Antibody Fv variants against a Thalassovita SCP domain-containing protein

An aspartate on a loop marked the binding site on the target, an SCP domain-containing protein from Thalassovita. In the starting antibody Fv, it lay between a heavy-chain arginine and a light-chain arginine. All structures and effects on binding were computed with a predictive model, and none was measured.

Target sequence: MAAGTSVQSAITSLLNAERTKRGLGPLTPDAKLNSAAASHARDMDRRDYFAHQSPEGRTHVDRITAAGYCRASTAENLAKGYRTPERVIAGWMESAGHRKNMLNRKYTRFGISKVNGYWVMTLAGPCV

Starting Fv: VH: QVQLVQSGAEVKKPGASVKVSCKASGYTLTDYFLHWVRQAPGQRLEWMGWITFDDGLTRYSQKFQDRVTITRDTSTTTAYMELSSLRSEDTAVYYCALRGRRSYIFAFDIWGQGTMVTVSS VL: DIVMTQSPDSLAVSLGERATINCKSSQSLSSGYISGGSLAWYQQKPGQPPNLLIYWASNRASGVPDRFSGSGSGTDFTLTISSLQAEDVAVYYCHQYKSLTRTFGGGTKVEIK

Structure prediction before any mutation:
Amino acid sequence: MAAGTSVQSAITSLLNAERTKRGLGPLTPDAKLNSAAASHARDMDRRDYFAHQSPEGRTHVDRITAAGYCRASTAENLAKGYRTPERVIAGWMESAGHRKNMLNRKYTRFGISKVNGYWVMTLAGPCV
Amino acid sequence: QVQLVQSGAEVKKPGASVKVSCKASGYTLTDYFLHWVRQAPGQRLEWMGWITFDDGLTRYSQKFQDRVTITRDTSTTTAYMELSSLRSEDTAVYYCALRGRRSYIFAFDIWGQGTMVTVSS
Amino acid sequence: DIVMTQSPDSLAVSLGERATINCKSSQSLSSGYISGGSLAWYQQKPGQPPNLLIYWASNRASGVPDRFSGSGSGTDFTLTISSLQAEDVAVYYCHQYKSLTRTFGGGTKVEIK
């Protein structure tokens, strides 16, 4: 690991620390979930909006499917304006809805992307 | 060090159009959204829309989308806002403002000096 | 559109005293932040463009004196000037940038009593 830990590596460590404290299994980073997260973060950055739905009405389910992920239970956490992985994880943990997604037993994998000031986390369970 | 300089005041008749320019000086503006915001005398600020300099992508306020066109000229680093079918209610100071794309601020931290547009018969 | 309501419309404060300005949004401005939401405060003096004071509800912009502070979250936000100076006479606007359509408050005029 380089001394300047990547966003992926830092978020994986922080997310799984919160889960391990509570007796939950770790979430595994997933390339397809990362791709879905990056797609949305880039779009929000490029078009200057902040919402789960794109202006065209595309949802996190649509993006995860388009990235080639299997049929699964899914969720998405969004944030903007945080500079560091530590602050975004803390911020999501202070929000009941975001915390519920991060600590949900049904998820086993996640994706993360930061584009400029936008953060997107995607979460998914096992393939059904 | 980025500065925005706008074109001078304009007086227009109802039904006409106005085109206000906003020239950016300093570094390259590929990392900025350029927004247009207006303020009628004694009233609140009202967002009109934005443009990106790099590829000319625009977004308009629903209120103005049928009458506003925002364009840019990358060779002169100048953005333009054209408002058509002017009414007396369009009398306002029109501002350009920047939001940096690499900035985590998201608010408008650089503003032009404003352009007064007066619509009167 | 998210409606922004400021109060009071105006206030007069003695030099060196505290000025408090309130802003309420019709919808929550929370965007996953610890302390605030997608809210900024601007100062505008006559004949000048707005000047950014506070972003993300509580962060001072570069060069803004420490006497300016922002607080609040969700739908209720406050700008505080802890010790009013003569140069602080201005109109102050809150601004939400959560939604695609940005909206501003009606403004609060601050004067010296």

Numbering runs sequentially along each chain and follows no antibody scheme. The aspartate was target D48, in a stretch from D45 to F50. The Fv also covered target K80 to R83 and N116 to Y118. Each variant was built on the best design so far, the incumbent.

Variant 1. Heavy-chain R99T and Y104L were combined with light-chain R102S. Both arginines had formed salt bridges with target D48, while the CDR-H3 tyrosine had rested against target G81 and R83, hydrogen-bonding to the latter. The variant underperformed in silico. It could not be placed reliably on the target. Removing the charged partners of D48 was a plausible cause, though the tyrosine replacement may have contributed.

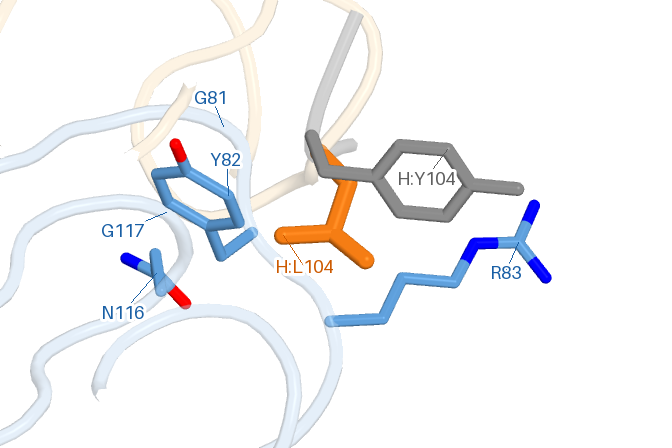
Heavy-chain Y104L near target G81, Y82 and R83, with the old side chain gray, the new one orange and target residues blue. Throughout, dashed lines are the polar contacts of just the one model drawn; the discussion ignores those that don't recur across predictions.

Variant 2. The replacements were heavy-chain L57Y and Y104F and light-chain I34R. The leucine had touched target R46 and R47, the tyrosine G81 and R83, and the isoleucine Y82 and G91. Predicted binding was weaker. No dependable pose emerged. Phenylalanine lacks tyrosine's hydroxyl, and arginine put a charge where a nonpolar side chain had packed, but no single cause could be isolated.

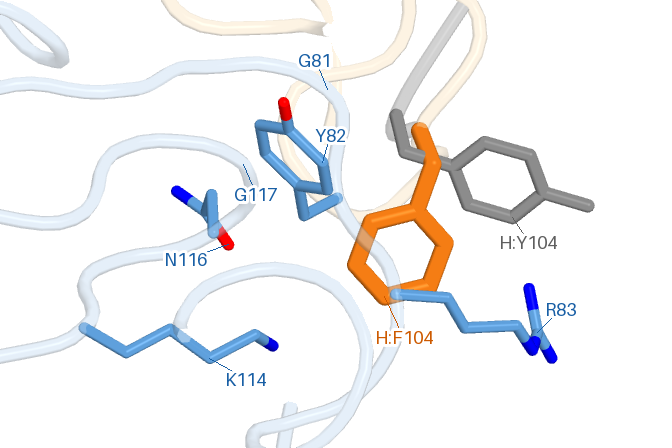
Heavy-chain Y104F near target G81, R83 and K114.

Variant 3. Heavy-chain R101Y, R102S and F106D altered CDR-H3. R101 had paired with target D45 and made a backbone hydrogen bond to N116, which R102 grazed. F106 had lain against target K80, G81, G117 and Y118. The set came out behind in the prediction. Its placement was uncertain, but burying a carboxylate in place of an aromatic ring was probably costly, as was giving up the D45 salt bridge.

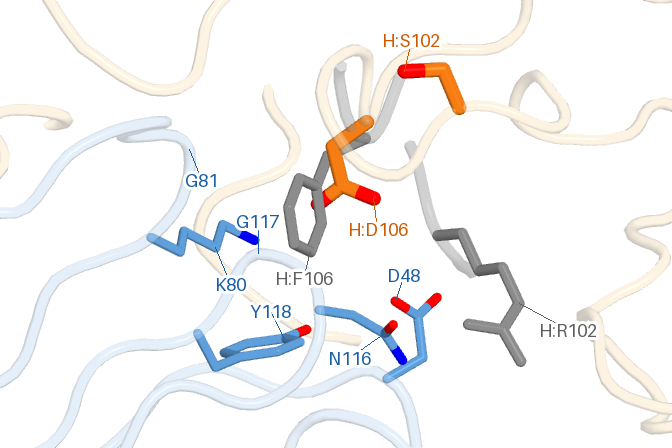
Heavy-chain F106D and R102S with target K80, N116, G117 and Y118.

Variant 4. Light-chain Y33L replaced a CDR-L1 tyrosine that had leaned on target K80 and Y82. It outperformed the starting Fv in silico and became the incumbent. The leucine only brushed target F50, L78, K80, Y82 and H98, and heavy-chain Y104 lost its packing against target G81. These contacts did not explain the gain, though a smaller hydrophobic side chain may have let the loop settle more easily.

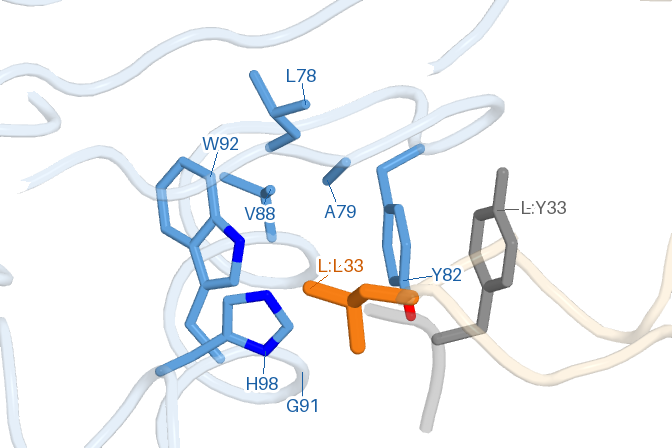
Light-chain Y33L among target L78, A79, Y82 and H98.

Variant 5. Heavy-chain R101L and F106V accompanied light-chain S35H. In the incumbent, the arginine kept its backbone bond to target N116 but sat near the like charge of R46. The phenylalanine contacted target K80, G117 and Y118, and the serine skimmed K80 and Y82. Predicted binding was far weaker. With no trustworthy pose, one tentative reading was that valine was too short to fill the ring's place.

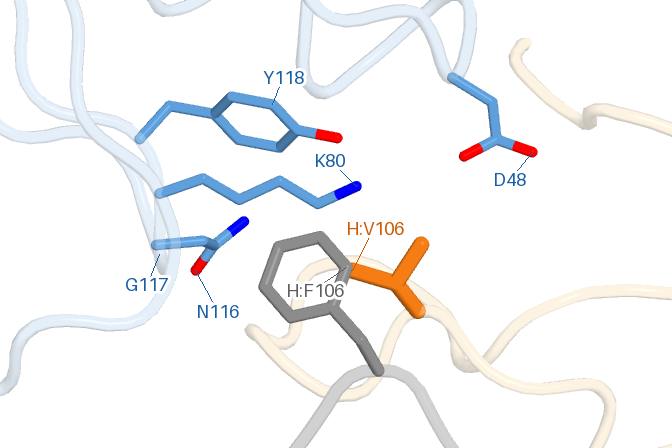
Heavy-chain F106V beside target K80, G117 and Y118.

Variant 6. Heavy-chain F106N changed the same ring against target K80, G117 and Y118. Light-chain L33Y and S35Q changed residues in faint contact with the surface around target K80 and Y82. The combination was predicted to be strongly deleterious, and its binding geometry was unresolved. It undid the favorable leucine and made a packing position polar, and both changes likely mattered.

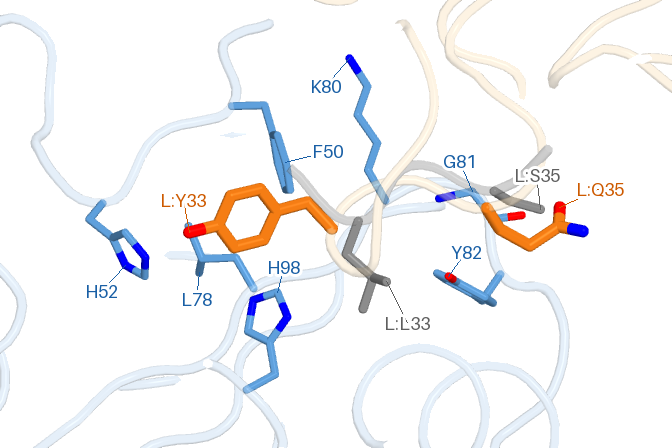
Light-chain L33Y and S35Q with target F50, K80 and Y82.

Variant 7. Heavy-chain R102S was joined by light-chain G32V and S35Q. The old contacts were all marginal: the arginine with target N116, the glycine with F50 and L78, and the serine with K80 and Y82. This variant fell far behind in the prediction. It gave no reliable pose, and such slight contacts could not account for the drop. CDR-L1 may have needed a backbone shape that glycine adopts more easily than valine.

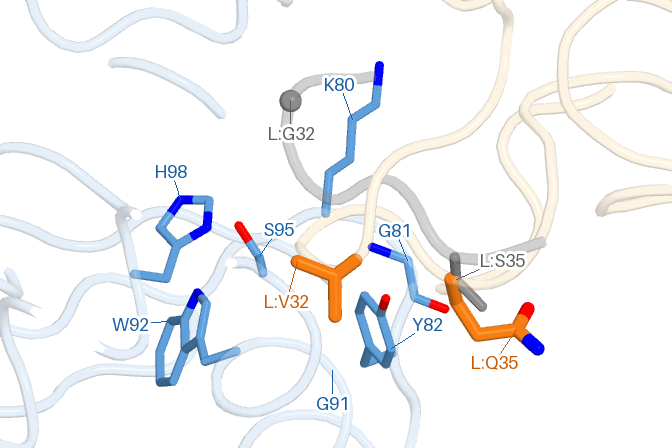
Light-chain G32V and S35Q near target K80, Y82, W92 and H98.

Variant 8. Light-chain S31H and I34P in CDR-L1 were combined with K98L in CDR-L3. The serine and lysine had no consistent target contact in the incumbent, and the isoleucine grazed target F50, K80 and Y82. The variant came out ahead in the prediction, and all three replacements were carried forward. The histidine and leucine now packed against target F50, and the proline against Y82. Heavy-chain Y104 regained target G81, while heavy-chain R101 lost its backbone bond to target N116. Better coverage of the target's aromatic rings probably helped, although credit could not be divided.

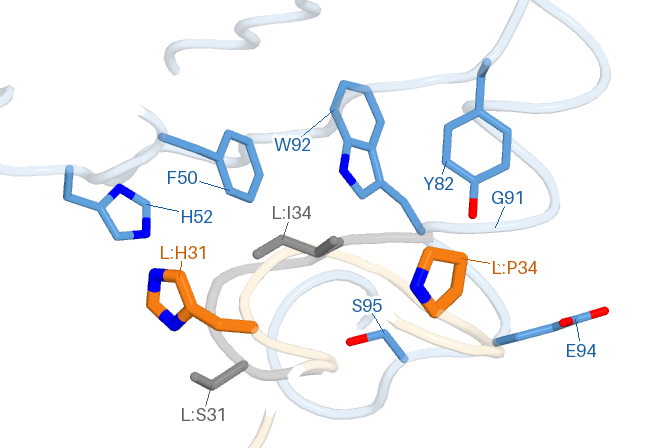
Light-chain I34P and S31H with target F50, H52 and Y82.

Variant 9. Light-chain N59T changed a CDR-L2 residue with no persistent target contact. It was predicted to be neutral, so the incumbent stood. Threonine did not engage the target either, which presumably explained the indifference.

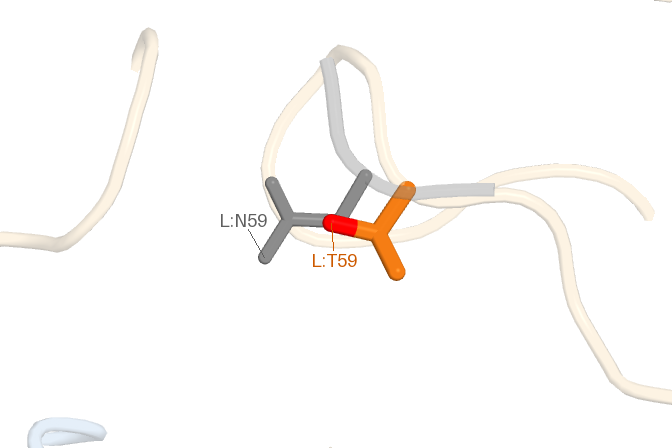
Light-chain N59T, with no target residue close enough to draw.

Variant 10. Light-chain S38D placed an acid at a CDR-L1 position that had just reached target K80. It underperformed in silico. The aspartate formed a salt bridge with K80, and heavy-chain R99 gained a hydrogen bond to target Y118. However, light-chain L33 shifted from target K80 to Y82, light-chain W56 lost K80, and light-chain P34 lost Y82. The charge pair apparently did not repay the disturbed packing.

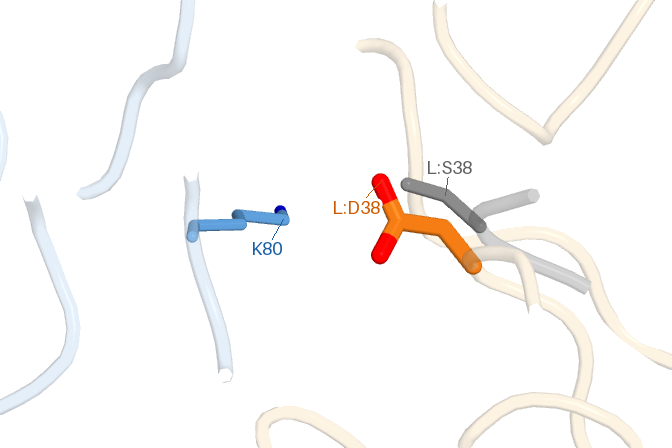
Light-chain S38D beside target K80.

Variant 11. Heavy-chain F33N was combined with light-chain G32T and S38E. The CDR-H1 phenylalanine had rested on target R46 and D48. The glycine had brushed target L78, A79, W92 and H98, and the serine K80. Predicted binding was much weaker. The asparagine kept only D48, the threonine made a backbone hydrogen bond to target Y82, and the glutamate paired with K80. The heavy chain gained contacts along target D45 to R47, but its W50 lost D48 and its Y104 lost G81. Light-chain Y97 also lost its backbone bond to K80. Again, an acid facing K80 coincided with losses nearby, though any of the replacements could have been responsible.

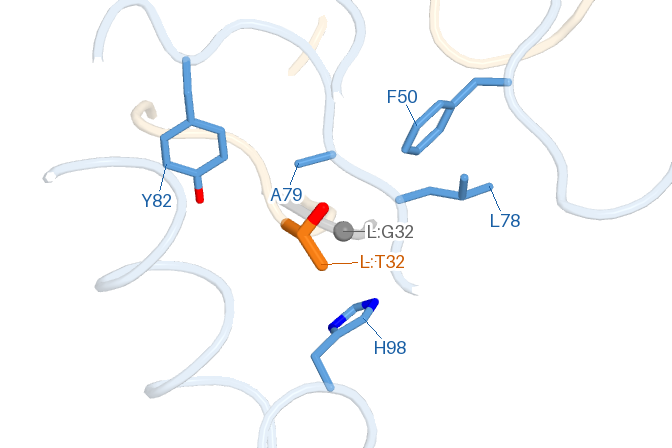
Light-chain G32T near target F50, L78, A79 and Y82.

Variant 12. Heavy-chain D55W and G100N came with light-chain N59T. The CDR-H2 aspartate had formed a salt bridge with target R46, while the other two positions had no lasting target contact. The set was predicted to be beneficial and became the incumbent. Tryptophan lay against R46, and the other new residues remained unengaged. An indole ring can pack broadly on arginine and may have outweighed the salt bridge. N59T had been neutral alone, but an indirect effect of G100N on CDR-H3 remained possible.

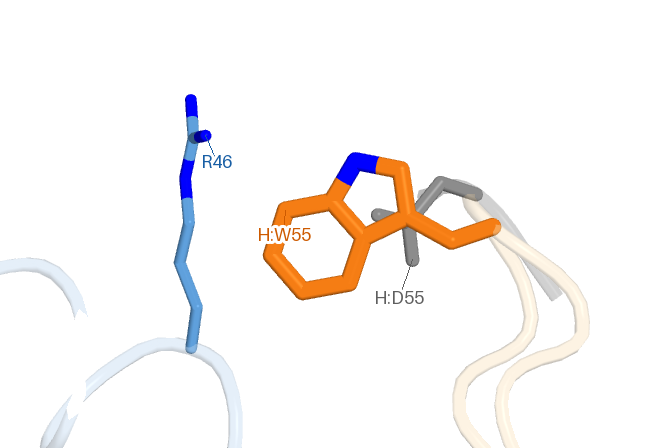
Heavy-chain D55W beside target R46.

Variant 13. Heavy-chain H35Y and R102N replaced residues that skimmed target D48 and N116, respectively. Light-chain L98P replaced the leucine lying on target F50. The variant came out behind in the prediction. The tyrosine hydrogen-bonded to D48, the asparagine still grazed N116, and the proline's backbone bonded to that of F50. Heavy-chain W50, L57 and Y104 lost packing against target D48, R47 and K114, respectively, and heavy-chain R59 approached the like charge of R47. These costs seemed to outweigh the new bonds and some packing gained elsewhere.

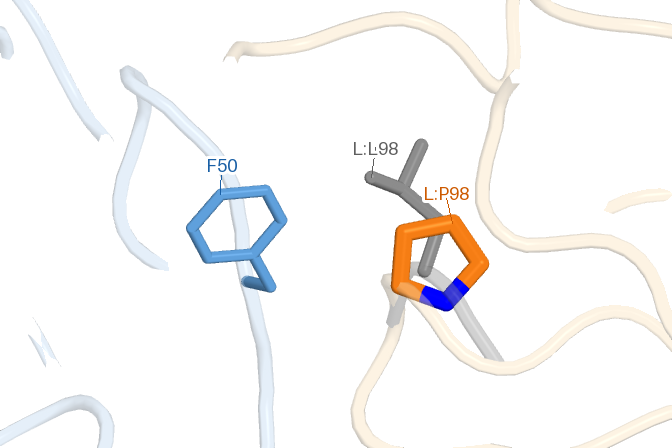
Light-chain L98P beside target F50.

Variant 14. Heavy-chain F33H accompanied light-chain L33E and L98W. The phenylalanine had covered target R46, R47 and D48. Light-chain L33 had packed against target F50, A79 and K80, and light-chain L98 against F50. Together the replacements were predicted to be deleterious. The histidine retained D48 and bonded to the R46 backbone. The glutamate kept its position's backbone bond to target Y82 but packed only against K80, and the tryptophan merely brushed F50 and K80. Poorer hydrophobic coverage of F50 was a likely contributor.

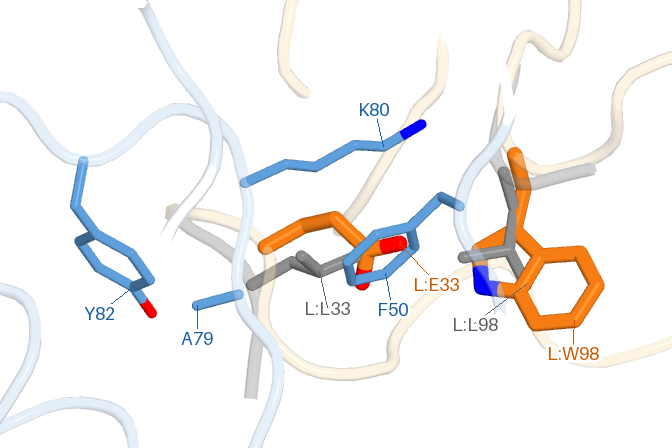
Light-chain L33E and L98W with target F50, A79, K80 and Y82.

Variant 12 was the best overall, with far stronger predicted binding than the starting Fv and a moderately confident modelled interface. It carried heavy-chain D55W and G100N and light-chain S31H, Y33L, I34P, N59T and K98L.

Final Fv: VH: QVQLVQSGAEVKKPGASVKVSCKASGYTLTDYFLHWVRQAPGQRLEWMGWITFDWGLTRYSQKFQDRVTITRDTSTTTAYMELSSLRSEDTAVYYCALRNRRSYIFAFDIWGQGTMVTVSS VL: DIVMTQSPDSLAVSLGERATINCKSSQSLSHGLPSGGSLAWYQQKPGQPPNLLIYWASTRASGVPDRFSGSGSGTDFTLTISSLQAEDVAVYYCHQYLSLTRTFGGGTKVEIK

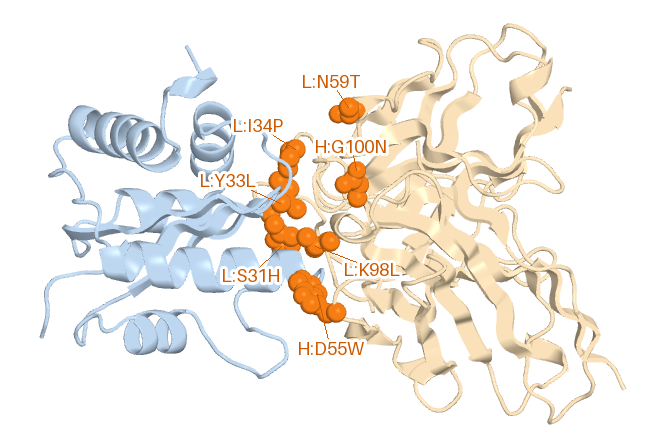
The final complex, with the target pale blue, the Fv pale orange and side chains that differ from the start as orange spheres.

The predictions favored positive charge opposite the target's acids: heavy-chain R99 and light-chain R102 at D48, and heavy-chain R101 at D45. Against the target's basic residues, they favored mainly aromatic and aliphatic packing. Heavy-chain F33, W50, W55 and L57 covered target R46 to D48. Heavy-chain Y104 and F106, with light-chain W56, covered target K80 to R83 and the neighboring K114, G117 and Y118.

Around target F50 and Y82, the predictions favored compact nonpolar side chains at light-chain 33, 34 and 98, although only the leucine at 33 was tested alone. Backbone hydrogen bonds tied light-chain G32 and L33 to target Y82, and light-chain Y97 to target K80.

The predictions disfavored an acid at light-chain 38, despite its salt bridge. On the less certain evidence of combined replacements, they also disfavored removing the arginines at target D48, putting smaller or polar residues at heavy-chain 33 or 106, replacing heavy-chain Y104, and exchanging light-chain G32 or S35 for bulkier residues.